Q: The target is a MoaD/ThiS family protein from Thermanaerosceptrum fracticalcis.

Target sequence: MGEVREVEVLIEFFPPYRESSGLNVKRVMIDGNATTIEDLLQVLLTDVQSLHKHILLQYPWQQQILIIKNNSPVKEGEIIKDKDHLFFLPPLIGG

Starting minibinder: SVEARLRAFRERPSLRQVRRVVREELRRAKRRGDLAEAEEIARNALGALLDIYQSSGGEDLSIEEIYYFLADVVREV

Folding the sequences together gives this model.
Amino acid sequence: MGEVREVEVLIEFFPPYRESSGLNVKRVMIDGNATTIEDLLQVLLTDVQSLHKHILLQYPWQQQILIIKNNSPVKEGEIIKDKDHLFFLPPLIGG
Amino acid sequence: SVEARLRAFRERPSLRQVRRVVREELRRAKRRGDLAEAEEIARNALGALLDIYQSSGGEDLSIEEIYYFLADVVREV
């Protein structure tokens, strides 16, 4: 049985997510031994339901949103660490 | 490349300098039809702008200004 660790992530929103969520910044708490970006998105979309108009988890999230950590795009399945600071933006290409 | 040109500045490039370099490189990439290069250029521009934003604590460049810059540059090209 593994140890349970809390992960606190700071998410900073670009437009249009700022307007839809009503938030500039959101702190998300997740319980788990290994927290992926997908785990984070599940919790976030439960907490901030208005974001469902932009992000539908039945489809690959990489096609719907750009997530930046340490000035680089977050990859599928990437492990999110405690105190990570993420930026959420619309995709740069697409128009 | 945008990365190489932005790194060549002695100090952190200004928003105007970033915009000029990015527009020049994007136009060349799109004229050649190299969409993968265009996407990489856009991502490097975002990284540079976020670096300015984080380094200044939002004092010199805001999230909104980054958004406006990217929207304007992408639309023009």

A: Every structure and outcome here is a computed prediction, not an experimental measurement.

Q: Good or bad for binding: E64->D in the binder?

A: Good, by prediction. Position 64, on the binder's fourth helix, keeps its salt bridge to target R18 with a side chain one carbon shorter, while binder I63 loses contact with R18. The shorter acid may hold the bridge with less flexibility to give up. This mutant becomes the template, the best design so far and the base for further swaps.

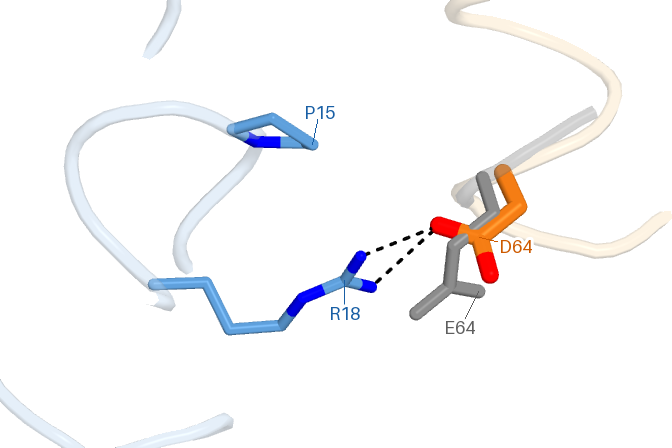
E64->D, with the old side chain gray, the new one orange, and target P15 and R18 blue. These views use one predicted model apiece and draw its polar contacts as dashes; the text counts only contacts that most of the models share.

Q: If we introduce R43->E, should we expect the binder to improve?

A: Yes, improvement is expected. On the binder's third helix, arginine and glutamate both rest against target P73, so the contacts don't explain the gain. Negative charge may simply suit the surroundings better. The swap joins the template.

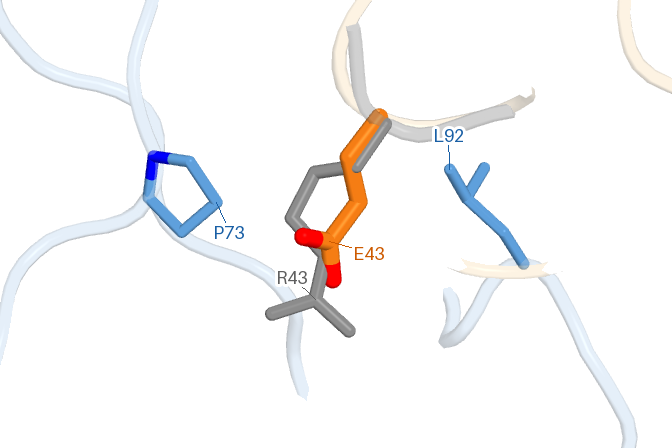
R43->E beside target P73 and L92.

Q: Imagine the template with only Y67->R changed. How does its affinity compare?

A: Predicted affinity is far lower. The tyrosine, on helix 4, lies against target F14 and P15, and with arginine there the binder has no reliable placement. A flexible, charged side chain is probably a poor substitute for a ring on that nonpolar patch.

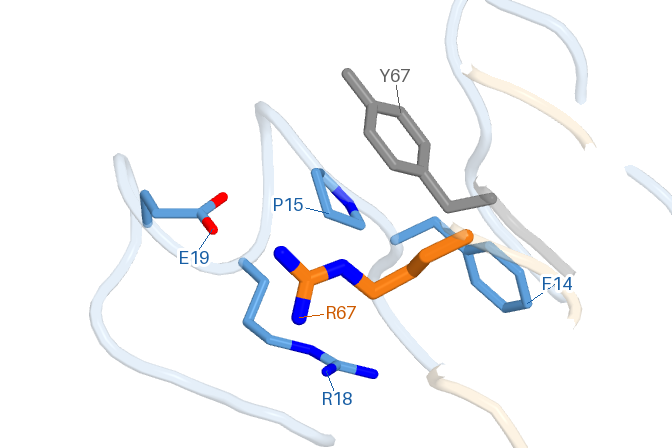
Y67->R with target F14, P15, R18 and E19.

Q: True or false: D64->Y boosts affinity.

A: False; modelled affinity goes down. Tyrosine touches target P15 and R18 and hydrogen-bonds to target E19, and binder I63 regains its contact with R18. But the salt bridge disappears, which suggests that the charge pair is worth more than these additions.

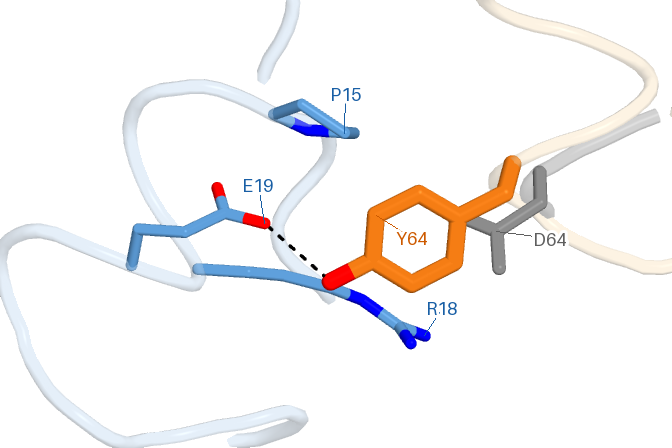
D64->Y near target P15, R18 and E19.

Q: Suppose E39->V/A71->R is introduced. What happens to binding?

A: It is predicted to improve. Valine on helix 3 keeps the glutamate's contact with target I93 and is plausibly a better partner for that greasy side chain. Position 71, on helix 4, has no lasting target contact before or after. Binder E43 also gains target L66, and binder L46 gains target L92. Neither swap can be credited alone, and both enter the template.

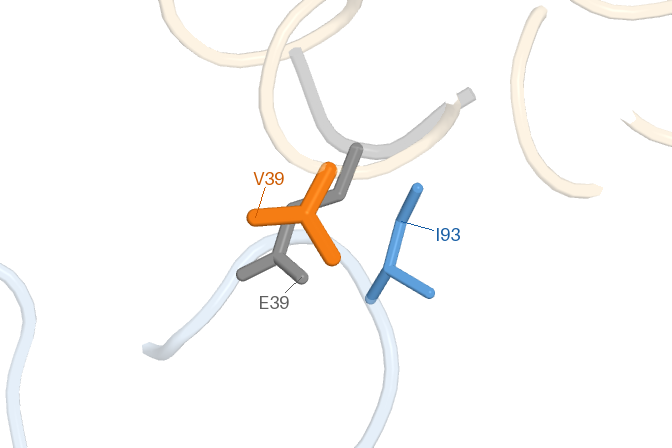
E39->V next to target I93.

Q: Would L50->D/I63->D hurt the binder's grip?

A: Yes, predicted binding weakens sharply. In the template, L50 on helix 3 covers target F14, I68 and F87, while I63 on helix 4 meets target E12, F14 and F87. The mutant has no dependable bound arrangement. Burying two acids on this largely hydrophobic surface is probably costly, though their effects can't be separated.

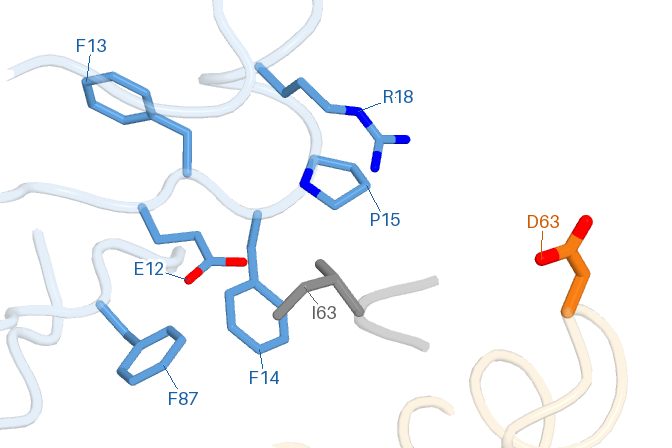
I63->D, with the mutant laid onto the earlier design's pose, near target E12, F14 and F87.

Q: Is R32->A/I63->E good or bad for binding?

A: Very bad, in the prediction. Position 32, on helix 2, makes no consistent target contact with either side chain. Glutamate at 63 still touches target F14 but loses F87 and sits near the like charge of target E12. Binder Y53 also stops leaning on E12, and binder Y67 leaves target P15. Suspicion falls on position 63, though this pair alone can't establish that.

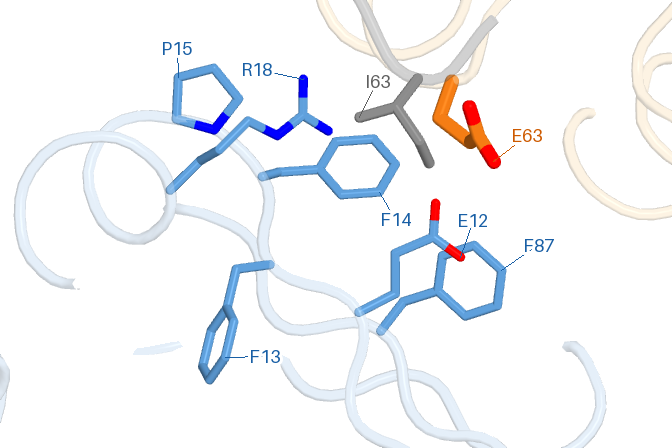
I63->E among target E12, F14, P15 and F87.

Q: If we introduce I63->E by itself, should we expect improvement?

A: No, expect a steep decline, so this swap is damaging enough alone. The glutamate again loses target F87 and approaches target E12, and even a salt bridge to target R18 doesn't compensate. Other contacts shift, with binder Y67 losing target F14. Charge repulsion and lost hydrophobic cover are the likely causes.

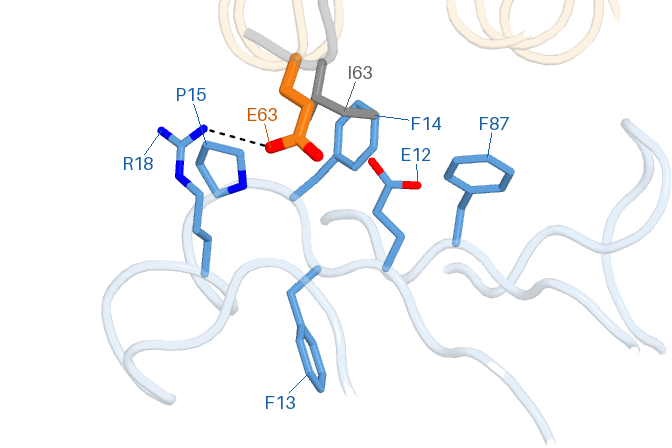
I63->E with target E12, F14, R18 and F87.

Q: Picture a mutant differing from the template only by E43->K. How does its affinity compare?

A: Computed affinity is much lower. Glutamate lies against target L66 and P73, whereas lysine only grazes target L92. Binder A42 and L46 also lose L92, and binder V74 loses target I93. Since arginine also fares worse than glutamate here, the position seems to prefer an acid to a base, although no salt bridge accounts for it.

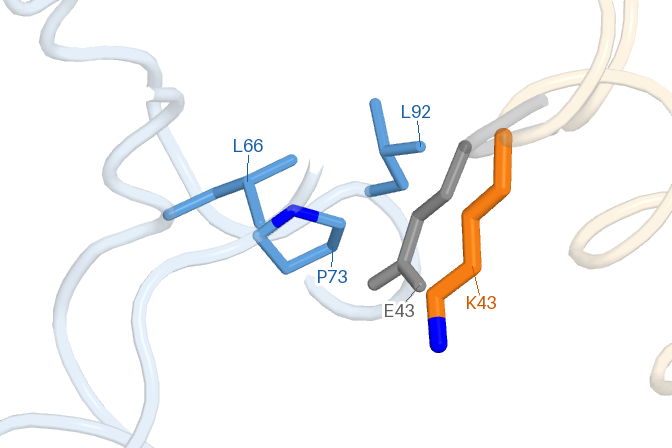
E43->K beside target L66, P73 and L92.

Q: True or false: E40->R/I63->E raises affinity.

A: False; predicted affinity falls a long way. Binder E40, on helix 3, has no stable target contact in the template, and the mutant can't be placed on the target with confidence. I63->E is already harmful alone, and the added arginine doesn't rescue it.

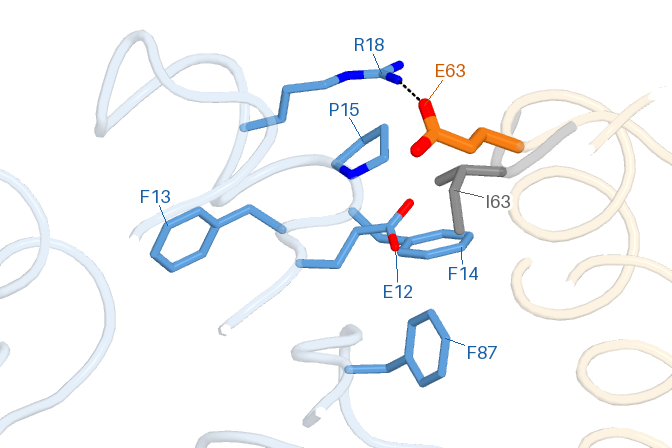
I63->E shown with target E12, F14 and F87.

Q: Suppose the binder takes I66->V. What happens to binding?

A: It is expected to weaken. Both side chains reach from helix 4 to target F14, and binder Y67 even picks up target P16. Valine is one carbon smaller, so it may fill the space against the F14 ring less snugly.

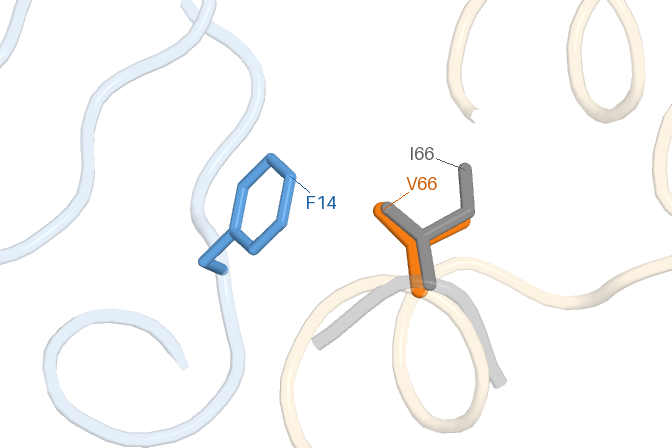
I66->V next to target F14.

Q: Would V73->I hurt the binder's grip?

A: No, modelled binding holds about steady. This helix 4 position has no persistent contact with the target either way, so the extra carbon presumably has little to act on. The template keeps valine.

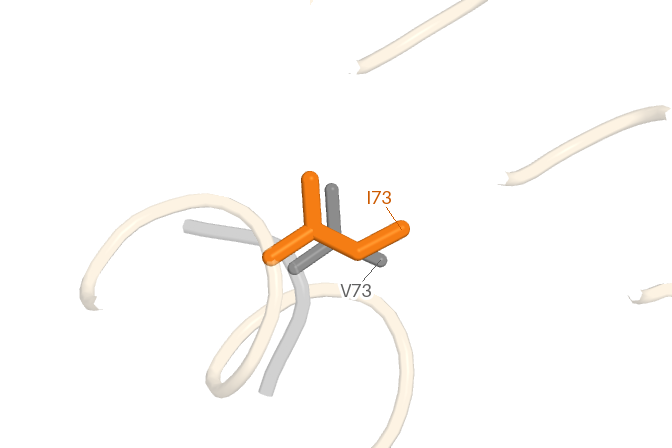
V73->I, with no target residue close enough to be drawn.

Q: Good or bad for binding: A42->E?

A: Very bad, by prediction. The small alanine on helix 3 nestles against target L92 and I93. Glutamate keeps L92 and hydrogen-bonds to the backbone of target G94, but gives up I93. Binder V39 loses I93 too, and binder L46 loses L92. A long, charged side chain seems to disrupt this close nonpolar fit.

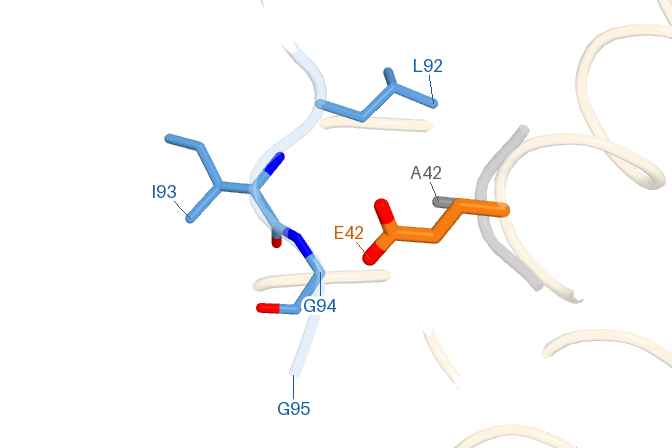
A42->E with target L92, I93, G94 and G95.

Q: If we introduce Q54->F, should the binder improve?

A: No, expect a decline. Phenylalanine on helix 3 meets target F87, as glutamine does, but its neighbors' contacts change. Binder Y53 no longer rests on target E12 or F87, and binder L50 trades target F14 for N71. The ring may crowd the existing packing, at a cost that new contacts with target P15 and P16 elsewhere don't repay.

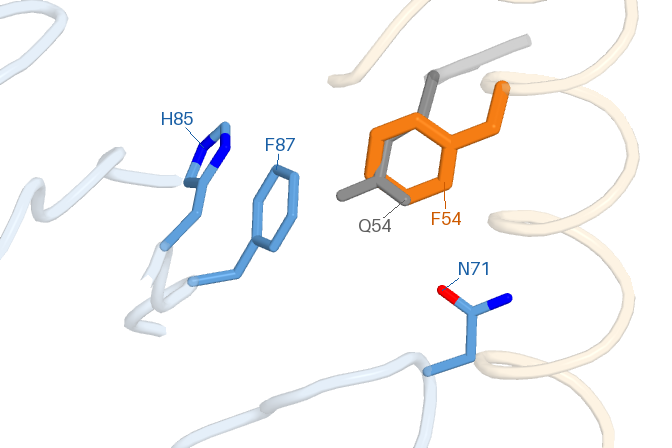
Q54->F near target N71, H85 and F87.

Q: Imagine L46->Y as the only change to the template. How does affinity compare?

A: It is predicted to be lower. Leucine on helix 3 touches target F14, I68, L89 and L92. Tyrosine keeps these, adds target L66 and hydrogen-bonds to the backbone of target P90. Meanwhile, target L92 loses binder A42 and gains binder Y67 and V74. The contacts don't clearly explain the decline, though the larger, more polar ring may fit less comfortably.

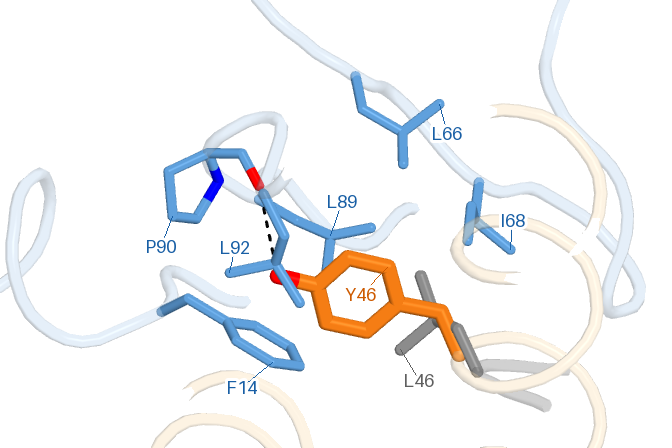
L46->Y among target F14, L66, I68, L89, P90 and L92.

Q: True or false: A42->G boosts affinity.

A: False; computed affinity drops. Without alanine's methyl group, the position loses target I93 and only brushes target L92. Binder L46 and L70 lose L92 and binder E43 loses target L66, although binder L35 reaches I93. Glycine probably leaves a gap and may loosen the helix. Taken with the glutamate result, this suggests a spot sized for alanine.

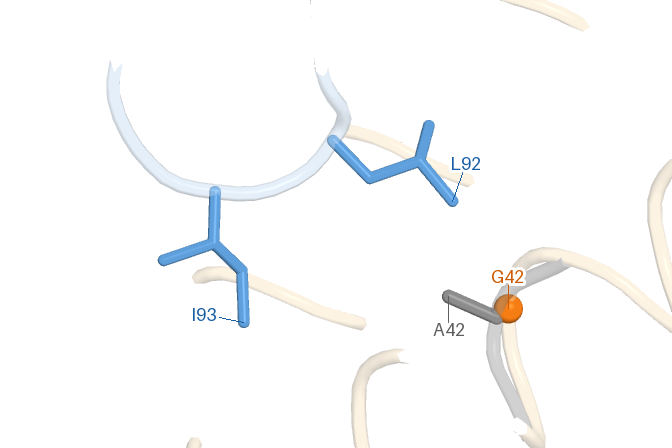
A42->G beside target L92 and I93.

Q: Which design comes out best overall?

A: The template carrying E39->V/R43->E/E64->D/A71->R. It is predicted to bind far better than the starting design, and its interface is modelled with confidence.

Final sequence: SVEARLRAFRERPSLRQVRRVVREELRRAKRRGDLAEAVEIAENALGALLDIYQSSGGEDLSIDEIYYFLRDVVREV

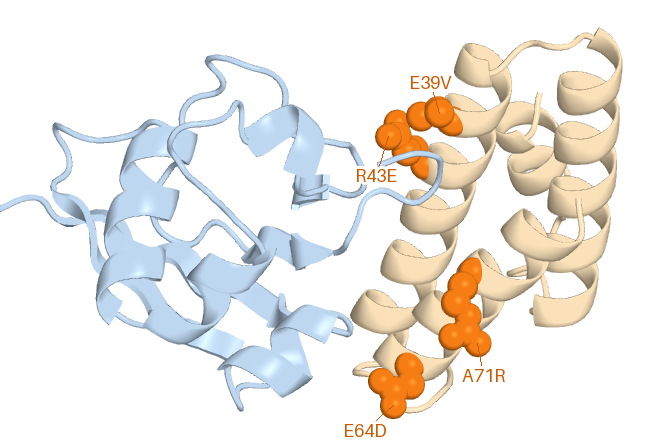
The whole final complex, with the target pale blue, the binder pale orange and side chains that differ from the start as orange spheres.

Q: What does this target want from a binder?

A: The predictions favor a hydrophobic face built from helices 3 and 4. Binder L46, L50, I63 and I66 supply aliphatic side chains for the patch formed by target F14, I68, F87 and L89, and binder Y67 lays a ring against target F14, P15 and P90. Around target L92 and I93, they favor a small alanine at binder position 42, with nonpolar V39, L70 and V74 alongside.

Among the binder's polar residues, they favor aspartate at 64 to pair with target R18, and glutamate at 43, while Y53 keeps its hydrogen bond to target E12.

They disfavor charge on the binder's hydrophobic face, especially an acid at 42 or 63 or arginine at 67, and also a base at 43. Trimming 42 or 66 is predicted to weaken binding, as is putting an aromatic ring at 46, 54 or 64, even when it brings new contacts.